Designing a minibinder against a bacterial endonuclease/exonuclease/phosphatase domain

The starting design is a 92-residue minibinder with this sequence: NTRRFFLDPEALKGKPVKKVLEIKAKGKLALEFLSKIAKVSGAQSFVIKDVETNKALLLVFDDDDDDDDIRAAVVEFDDDDDFDEALARAFQ

Its target is a bacterial endonuclease/exonuclease/phosphatase domain-containing protein, possibly one domain of a longer chain: MKDKEIPTLIGGDFNIIPEDKDCYNPKAWEGDALFRPESINLWRSMLNIGYSDAFRIHNNRAAQFTFWDYQGGAWQKDHGIRIDHFLLSPEIADRMKSCTIDRAPRDKEKASDHTPIILEIHD

Computed backbone of the complex, before any changes:
Amino acid sequence: MKDKEIPTLIGGDFNIIPEDKDCYNPKAWEGDALFRPESINLWRSMLNIGYSDAFRIHNNRAAQFTFWDYQGGAWQKDHGIRIDHFLLSPEIADRMKSCTIDRAPRDKEKASDHTPIILEIHD
Amino acid sequence: NTRRFFLDPEALKGKPVKKVLEIKAKGKLALEFLSKIAKVSGAQSFVIKDVETNKALLLVFDDDDDDDDIRAAVVEFDDDDDFDEALARAFQ
Repeated sequence: MKDKEIPTLIGGDFNIIPEDKDCYNPKAWEGDALFRPESINLWRSMLNIGYSDAFRIHNNRAAQFTFWDYQGGAWQKDHGIRIDHFLLSPEIADRMKSCTIDRAPRDKEKASDHTPIILEIHD
Repeated sequence: NTRRFFLDPEALKGKPVKKVLEIKAKGKLALEFLSKIAKVSGAQSFVIKDVETNKALLLVFDDDDDDDDIRAAVVEFDDDDDFDEALARAFQ
């Protein structure tokens, strides 16, 4: 009998904007390493081998960002991108309760230009 | 019952590294793709967690073009001795 997949999550700043709705202005990012076809194809390769984008399991809305540059009033204008992700192996994806972006820390003095994401999984 | 996991870019900065391993990505498809992502997108590291054991590895990518080696730094760990097994369990 073939062993089942190990229940795993992968988290990080992937530096990849997966699709147009993950960016405030796709035209502004054309050609950038975060948005070039090669980067997006590698992201899709991870999905093709069985991982799931946790945030997108339950949320398909545009303008859901994890990063806003310090420059140009990006935070105030909501000029963000979604580049921080959890990728979930199949068993973990099936157990997911929620994946949310916590914007509150980004609004604080001396905040990181990234904001945390929170994954909640059923036992 | 639920369990919560936080991805906070600042959370691992300054944490003591318990152990450093060099890992060959060849033959482990997910690791090969993560290594390529780091090279192409500029991503520097990923946290890999075995949800059942709560063991976590920080994969740090070498910027040496000719080497597919991945350095894994142990940051969270219930048990000191089984990194190769944890990694094998995570990426089979």

Nothing here is measured in a laboratory: the structures and the verdict on each variant all come from computation.

The binder sits on the target through two strands and a helix. Its first strand makes backbone hydrogen bonds to target I117, L119 and I121, and its third strand does the same with target L9 and G11. Its first helix lays F33, L34, I37 and V40 across a largely hydrophobic surface that includes target F14, L42, M46 and I49. Each variant is built on the running best, initially this design, and compared with it.

1. Problem: Is it true that K26L would leave predicted binding unaffected? Solution: No, predicted binding drops. Binder K26, in a loop, has no steady target contact, whereas leucine reaches target I10. Elsewhere some contacts form and others lapse, including binder L7 with target D84. These changes do not clearly explain the loss, but they show that an extra hydrophobic contact is no guarantee of improvement. K26 stays.

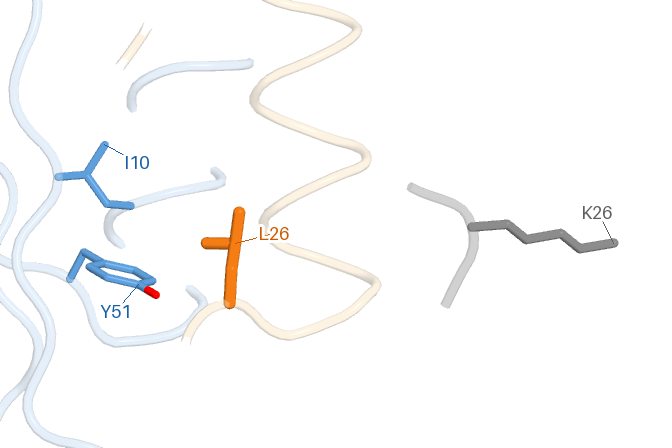
K26L near target I10 and Y51, with the old binder laid onto the new pose, the old side chain gray, the new one orange and target residues blue. Dashes in these pictures mark polar contacts in a single prediction; the text follows the consensus of the predictions, so the two can differ.

2. Problem: What consequence does T2I/F46I/E52R have for modelled binding? Solution: It becomes stronger. In the first strand, I2 gives up threonine's hydrogen bond to target E120 and lies against target K97, E120 and H122, whose side chains offer some nonpolar surface. In the third strand, I46 keeps target F14 and trades I10 for G12. At loop position 52, arginine removes a like-charge pairing with target E91 but forfeits a salt bridge to target R95. The credit cannot be divided, and all three replacements enter the running best.

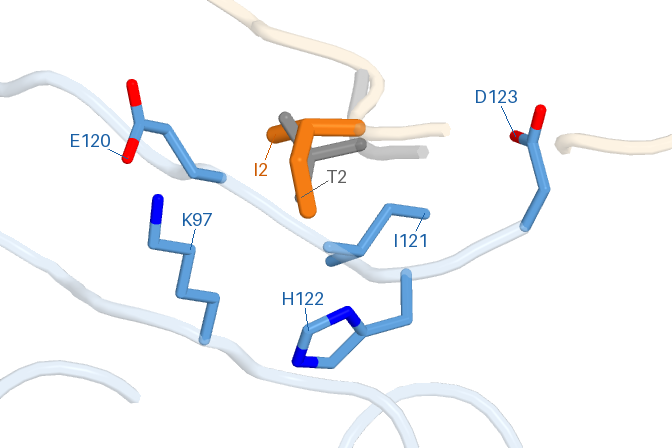
T2I beside target K97, E120, I121, H122 and D123.

3. Problem: For I2R/D50I, indicate the direction of any change in predicted binding. Solution: Steeply downward. The model cannot place this variant with confidence, so its contacts are unknown. Arginine at binder position 2 might be repelled by target K97, while D50I removes a third-strand acid that touches target I6. Either could be responsible, and neither is kept.

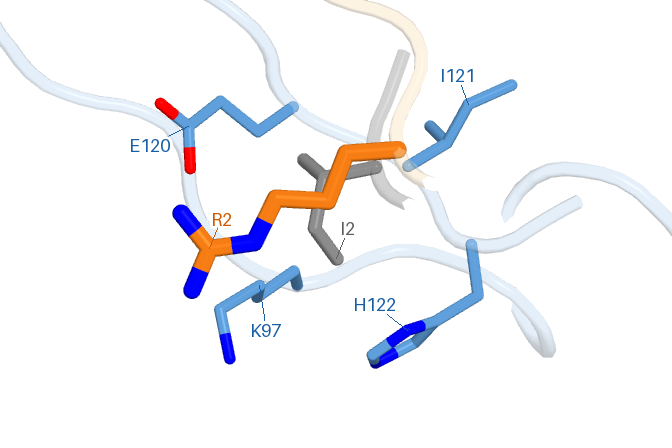
I2R with target K97, E120, I121 and H122.

4. Problem: In the model, does R4T/E10K/K36Y tighten or loosen the complex? Solution: It loosens it greatly, leaving no reliable arrangement to inspect. In the running best, binder R4 lies on target I118 and forms a salt bridge with E120, loop residue E10 hydrogen-bonds to target S112, and helix residue K36 rests on target L42. All three sites change character at once, so the cause is unresolved. The variant is dropped.

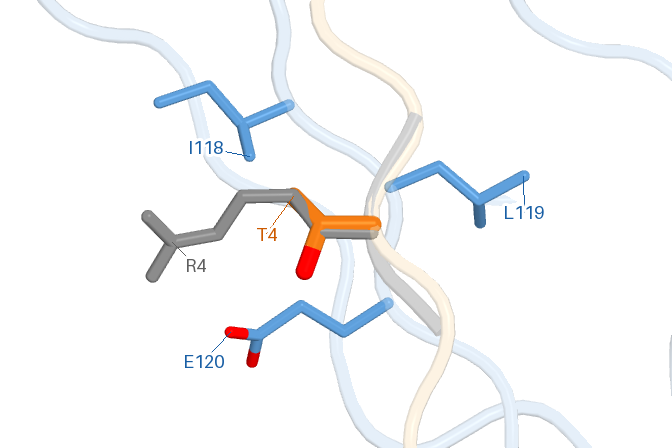
R4T with target I118, L119 and E120.

5. Problem: Predict the direction in which A30F/K36L shifts affinity. Solution: Downward; computed affinity drops. Both positions lie in the first helix. Binder A30 only grazes the target, whereas F30 meets target I10, M46 and Y51, and L36 retains lysine's contact with target L42. However, binder L29 loses target I49 and binder L34 loses target I10. The ring may displace its neighbours, though its effect is not isolated. Both replacements are discarded.

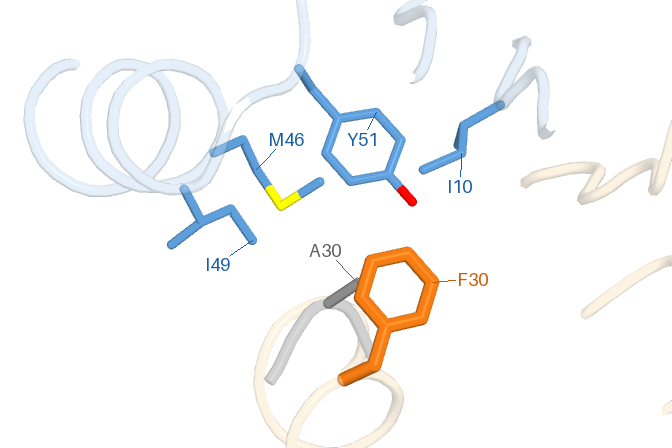
A30F among target I10, M46, I49 and Y51.

6. Problem: Judge D50E: does predicted binding drop? Solution: No, it climbs. Glutamate keeps the negative charge and the contact with target I6 while adding one methylene. Nearby, binder V51 regains target T8 and binder R52 forms a salt bridge with target E91, although the bridge from binder R4 to target E120 lapses. The longer side chain may help the adjoining loop settle. D50E joins the running best.

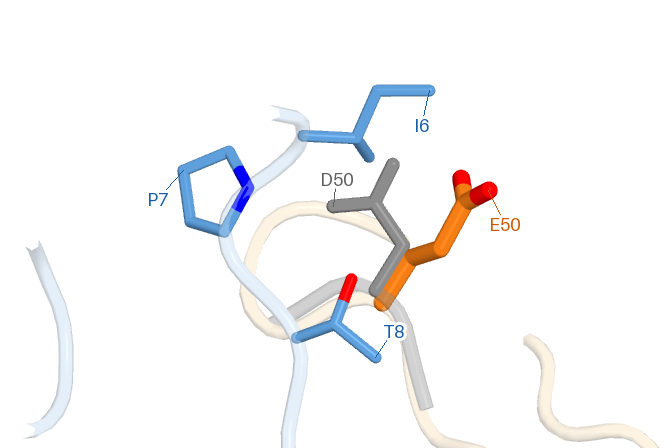
D50E beside target I6, P7 and T8.

7. Problem: Is it true that I2V/P9D/R52F would leave modelled binding unaffected? Solution: No, it falls sharply. The shorter V2 no longer reaches target H122. Binder P9, in the loop after the first strand, touches target D84 and H114, but D9 merely brushes S112. F52 gains target I92 and R95 at the cost of the salt bridge to E91. Binder E10 also loses its hydrogen bond to target S112. With several plausible causes, none can be singled out, and the running best stands.

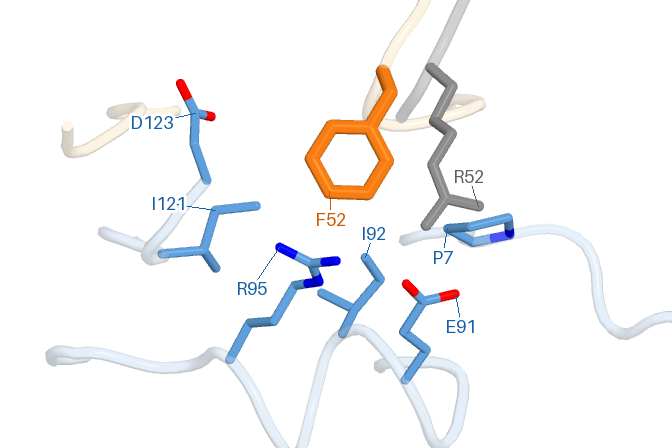
R52F with target P7, E91, I92, R95, I121 and D123.

8. Problem: What consequence does L12F/F61R have for predicted binding? Solution: It becomes much weaker. Both are binder loop positions. L12 only skims target G12, and F12 has no steady contact; position 61 has none before or after. Binder V47 loses its packing against target G11, but the contacts hardly explain so large a loss. An effect on the binder's own fold is possible. Neither replacement is retained.

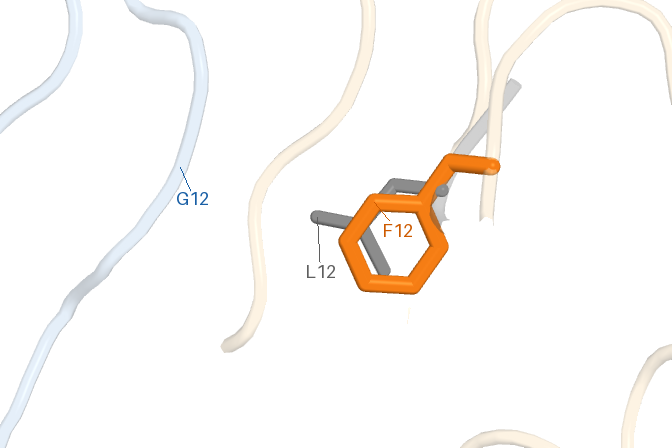
L12F near target G12.

9. Problem: For L12V/E50K, indicate the direction of any change in computed binding. Solution: Far downward, with no dependable docking. Valine shortens a binder loop residue that scarcely meets the target. Lysine reverses the charge beside target I6 and close in sequence to binder R52. Losing the acid may matter, as suspected for D50I, but position 12 also changes here. The variant is set aside.

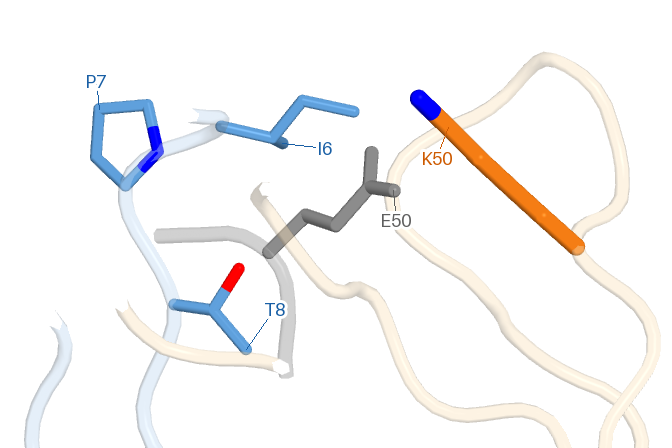
E50K near target I6, P7 and T8, with the variant laid onto the earlier design's pose.

10. Problem: In the model, does N1Q/L7F/F33Y tighten or loosen the complex? Solution: It loosens it. Q1 keeps the backbone hydrogen bond to target D123 but loses the packing there. First-strand F7 keeps target F86 and I117 while shifting from G11 to G12, and binder V47 stops packing against target G11. In the helix, Y33 contacts target S45, M46 and I49 just as phenylalanine does. Crowding at position 7 or an added hydroxyl on a nonpolar surface could contribute. None is carried forward.

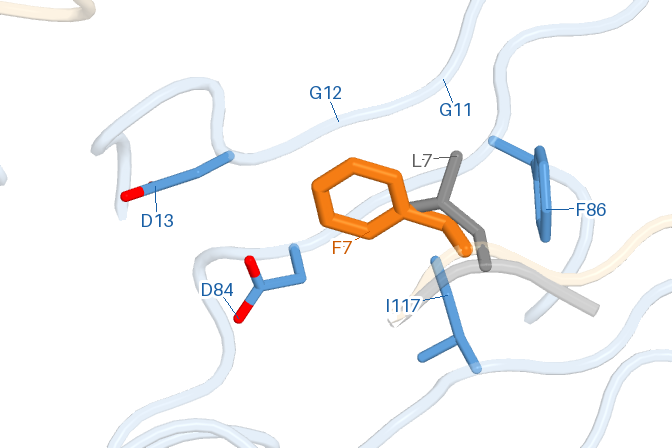
L7F with target G11, G12, D13, D84, F86 and I117.

11. Problem: Predict the direction in which S41P/I46F shifts affinity. Solution: Downward; computed affinity plunges, and the binder's placement becomes uncertain. Binder S41, at the end of the first helix, hydrogen-bonds to target F14 and N15. Proline has neither a hydroxyl nor a backbone NH and can distort a helix. It is the likelier culprit, since the starting design accommodates F46 against target F14, but this remains an inference. S41 and I46 stay.

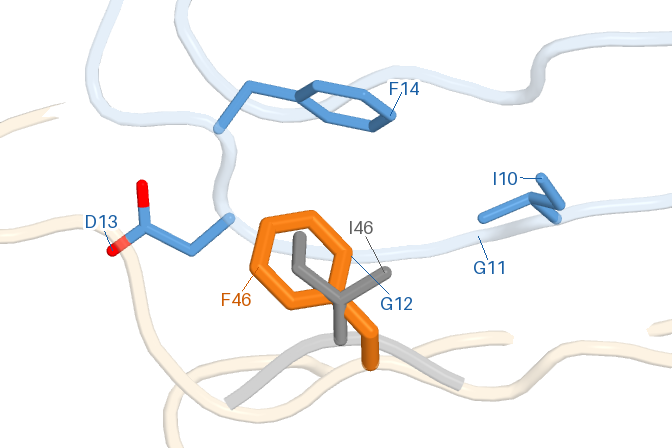
I46F beside target I10, G11, G12, D13 and F14.

12. Problem: Judge I48Y/E50F/R52F: does predicted binding drop? Solution: Yes, substantially. In the third strand, Y48 and F50 each add target T8 to their existing contacts, and in the following loop F52 adds target I92 and R95. Yet the salt bridge to target E91 disappears, as does the packing of binder V47 against target G11. Three rings may be too bulky here, or the lost charges may matter more than the added surface. The running best is unchanged.

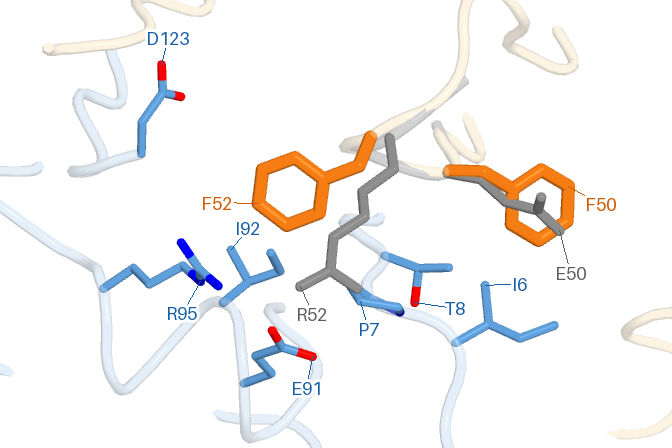
R52F and E50F with target I6, P7, T8, E91, I92, R95 and D123.

13. Problem: Is it true that R4Y would leave predicted binding unaffected? Solution: No, it drops heavily, and the model finds no convincing fit. This single replacement isolates binder R4, which lies across target I118 and E120 from the first strand. A long, flexible, positive side chain plausibly suits this mixed nonpolar and acidic surface, which also fits the result with R4T. A fixed salt bridge seems unnecessary, because the running best lacks it. R4 stays.

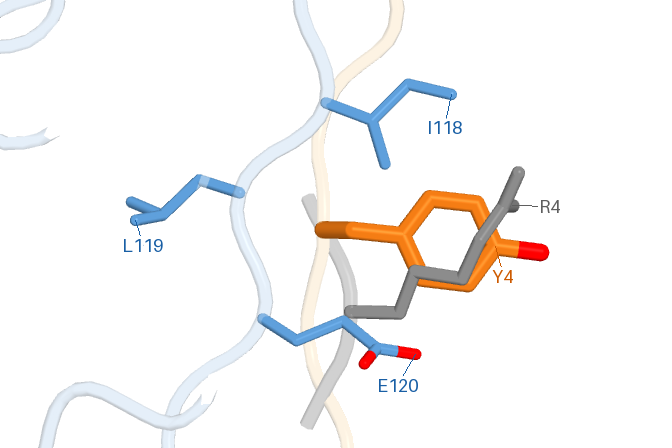
R4Y with target I118, L119 and E120.

14. Problem: What consequence does E10M/I37P have for modelled binding? Solution: It becomes far weaker, with no trustworthy complex to examine. Methionine cannot reproduce the hydrogen bond from binder E10 to target S112, although it removes a like charge near target D113. Proline replaces the isoleucine resting on target I16 and L42 and may kink the binder's helix. Their effects cannot be separated, and both are dropped.

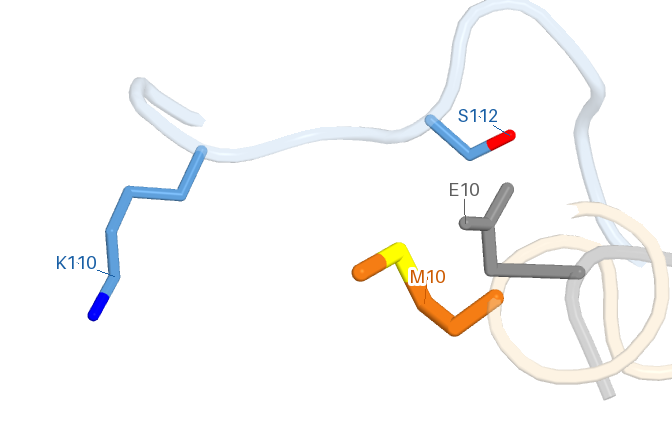
E10M near target K110 and S112.

15. Problem: For F5Y/L12A/V47M, indicate the direction of any change in predicted binding. Solution: Strongly downward. First-strand Y5 keeps phenylalanine's contacts with target L9, L119 and I121, but brings a hydroxyl among these nonpolar side chains. Third-strand M47 keeps the backbone hydrogen bond to target G11 without packing against it, and A12 has no steady contact. Binder I2 also loses target H122. These modest changes do not establish the cause, and the variant is not kept.

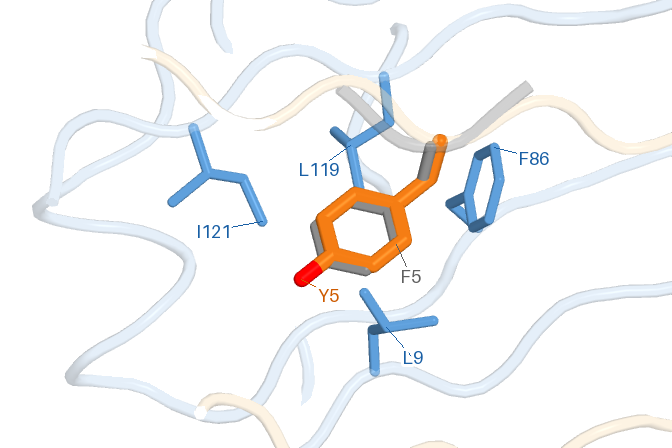
F5Y among target L9, F86, L119 and I121.

16. Problem: In the model, does R3L/L7F tighten or loosen the complex? Solution: It loosens it. In the first strand, L3 keeps the backbone hydrogen bond to target I121 but no longer packs against it. F7 again shifts from target G11 to G12, and binder V47 again loses its packing on G11. The repetition suggests that the ring fits poorly, although L7F is never tested alone. R3 and L7 remain.

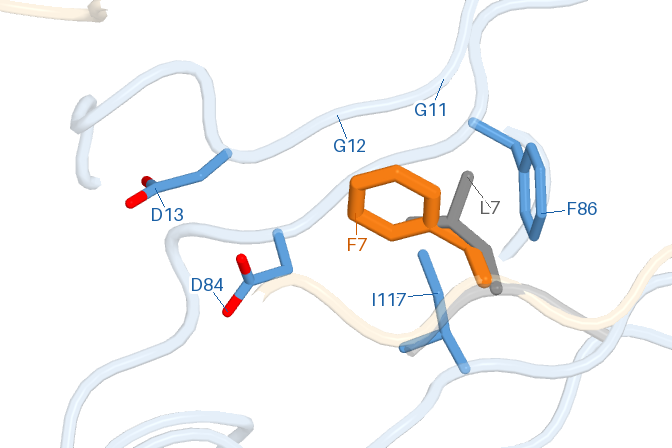
L7F beside target G11, G12, D13, D84, F86 and I117.

17. Problem: Predict the direction in which F6Y/K49L shifts affinity. Solution: Upward; computed affinity rises. First-strand Y6 lies on target P116 and I118, as phenylalanine does. Third-strand L49 preserves lysine's backbone hydrogen bond and packing with target L9. Leucine may suit that nonpolar neighbour better, but the unchanged contacts neither explain the gain nor assign it to one replacement. Both are carried forward.

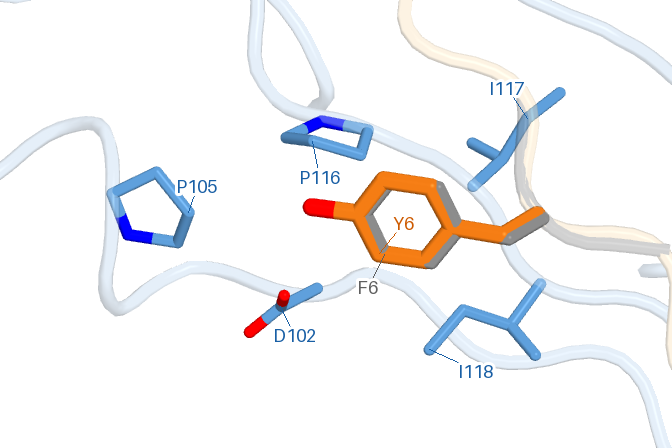
F6Y with target D102, P105, P116, I117 and I118.

The overall best design carries T2I/F6Y/F46I/K49L/D50E/E52R. It is predicted to bind far better than the starting design, with a confidently modelled interface. Its sequence is: NIRRFYLDPEALKGKPVKKVLEIKAKGKLALEFLSKIAKVSGAQSIVILEVRTNKALLLVFDDDDDDDDIRAAVVEFDDDDDFDEALARAFQ

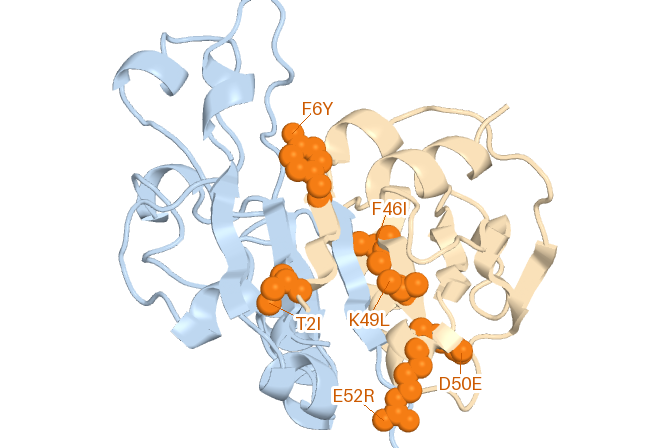
The whole final complex, with the target pale blue, the binder pale orange and side chains that differ from the start as orange spheres.

The predictions favor a binder that pairs one strand with target I117 to I121, pairs another with target L9 to G11, and covers target L42, M46 and I49 with a helix. The nonpolar part of the interface rests on binder I2, F5 and L7 in the first strand, F33, L34, I37 and V40 in the helix, and I46, V47, I48 and L49 in the third strand, with Y6 lying on target P116 and I118.

Around that core, the predictions favor arginine at binder position 4, across target I118 and E120, and glutamate over aspartate at position 50; these preferences rest on single replacements. With less certainty, they favor R52 facing target E91, E10 hydrogen-bonding to target S112, and S41 hydrogen-bonding to target F14 and N15.

The predictions disfavor K26L and R4Y individually. Evidence from combined replacements also cautions against proline in the helix, new rings at binder positions 7, 30, 48, 50 and 52, losing the acid at 50, and altering L12 despite its slight contact. Against this target, extra hydrophobic contact is often accompanied by weaker predicted binding, so preserving the existing fit is the better-supported course.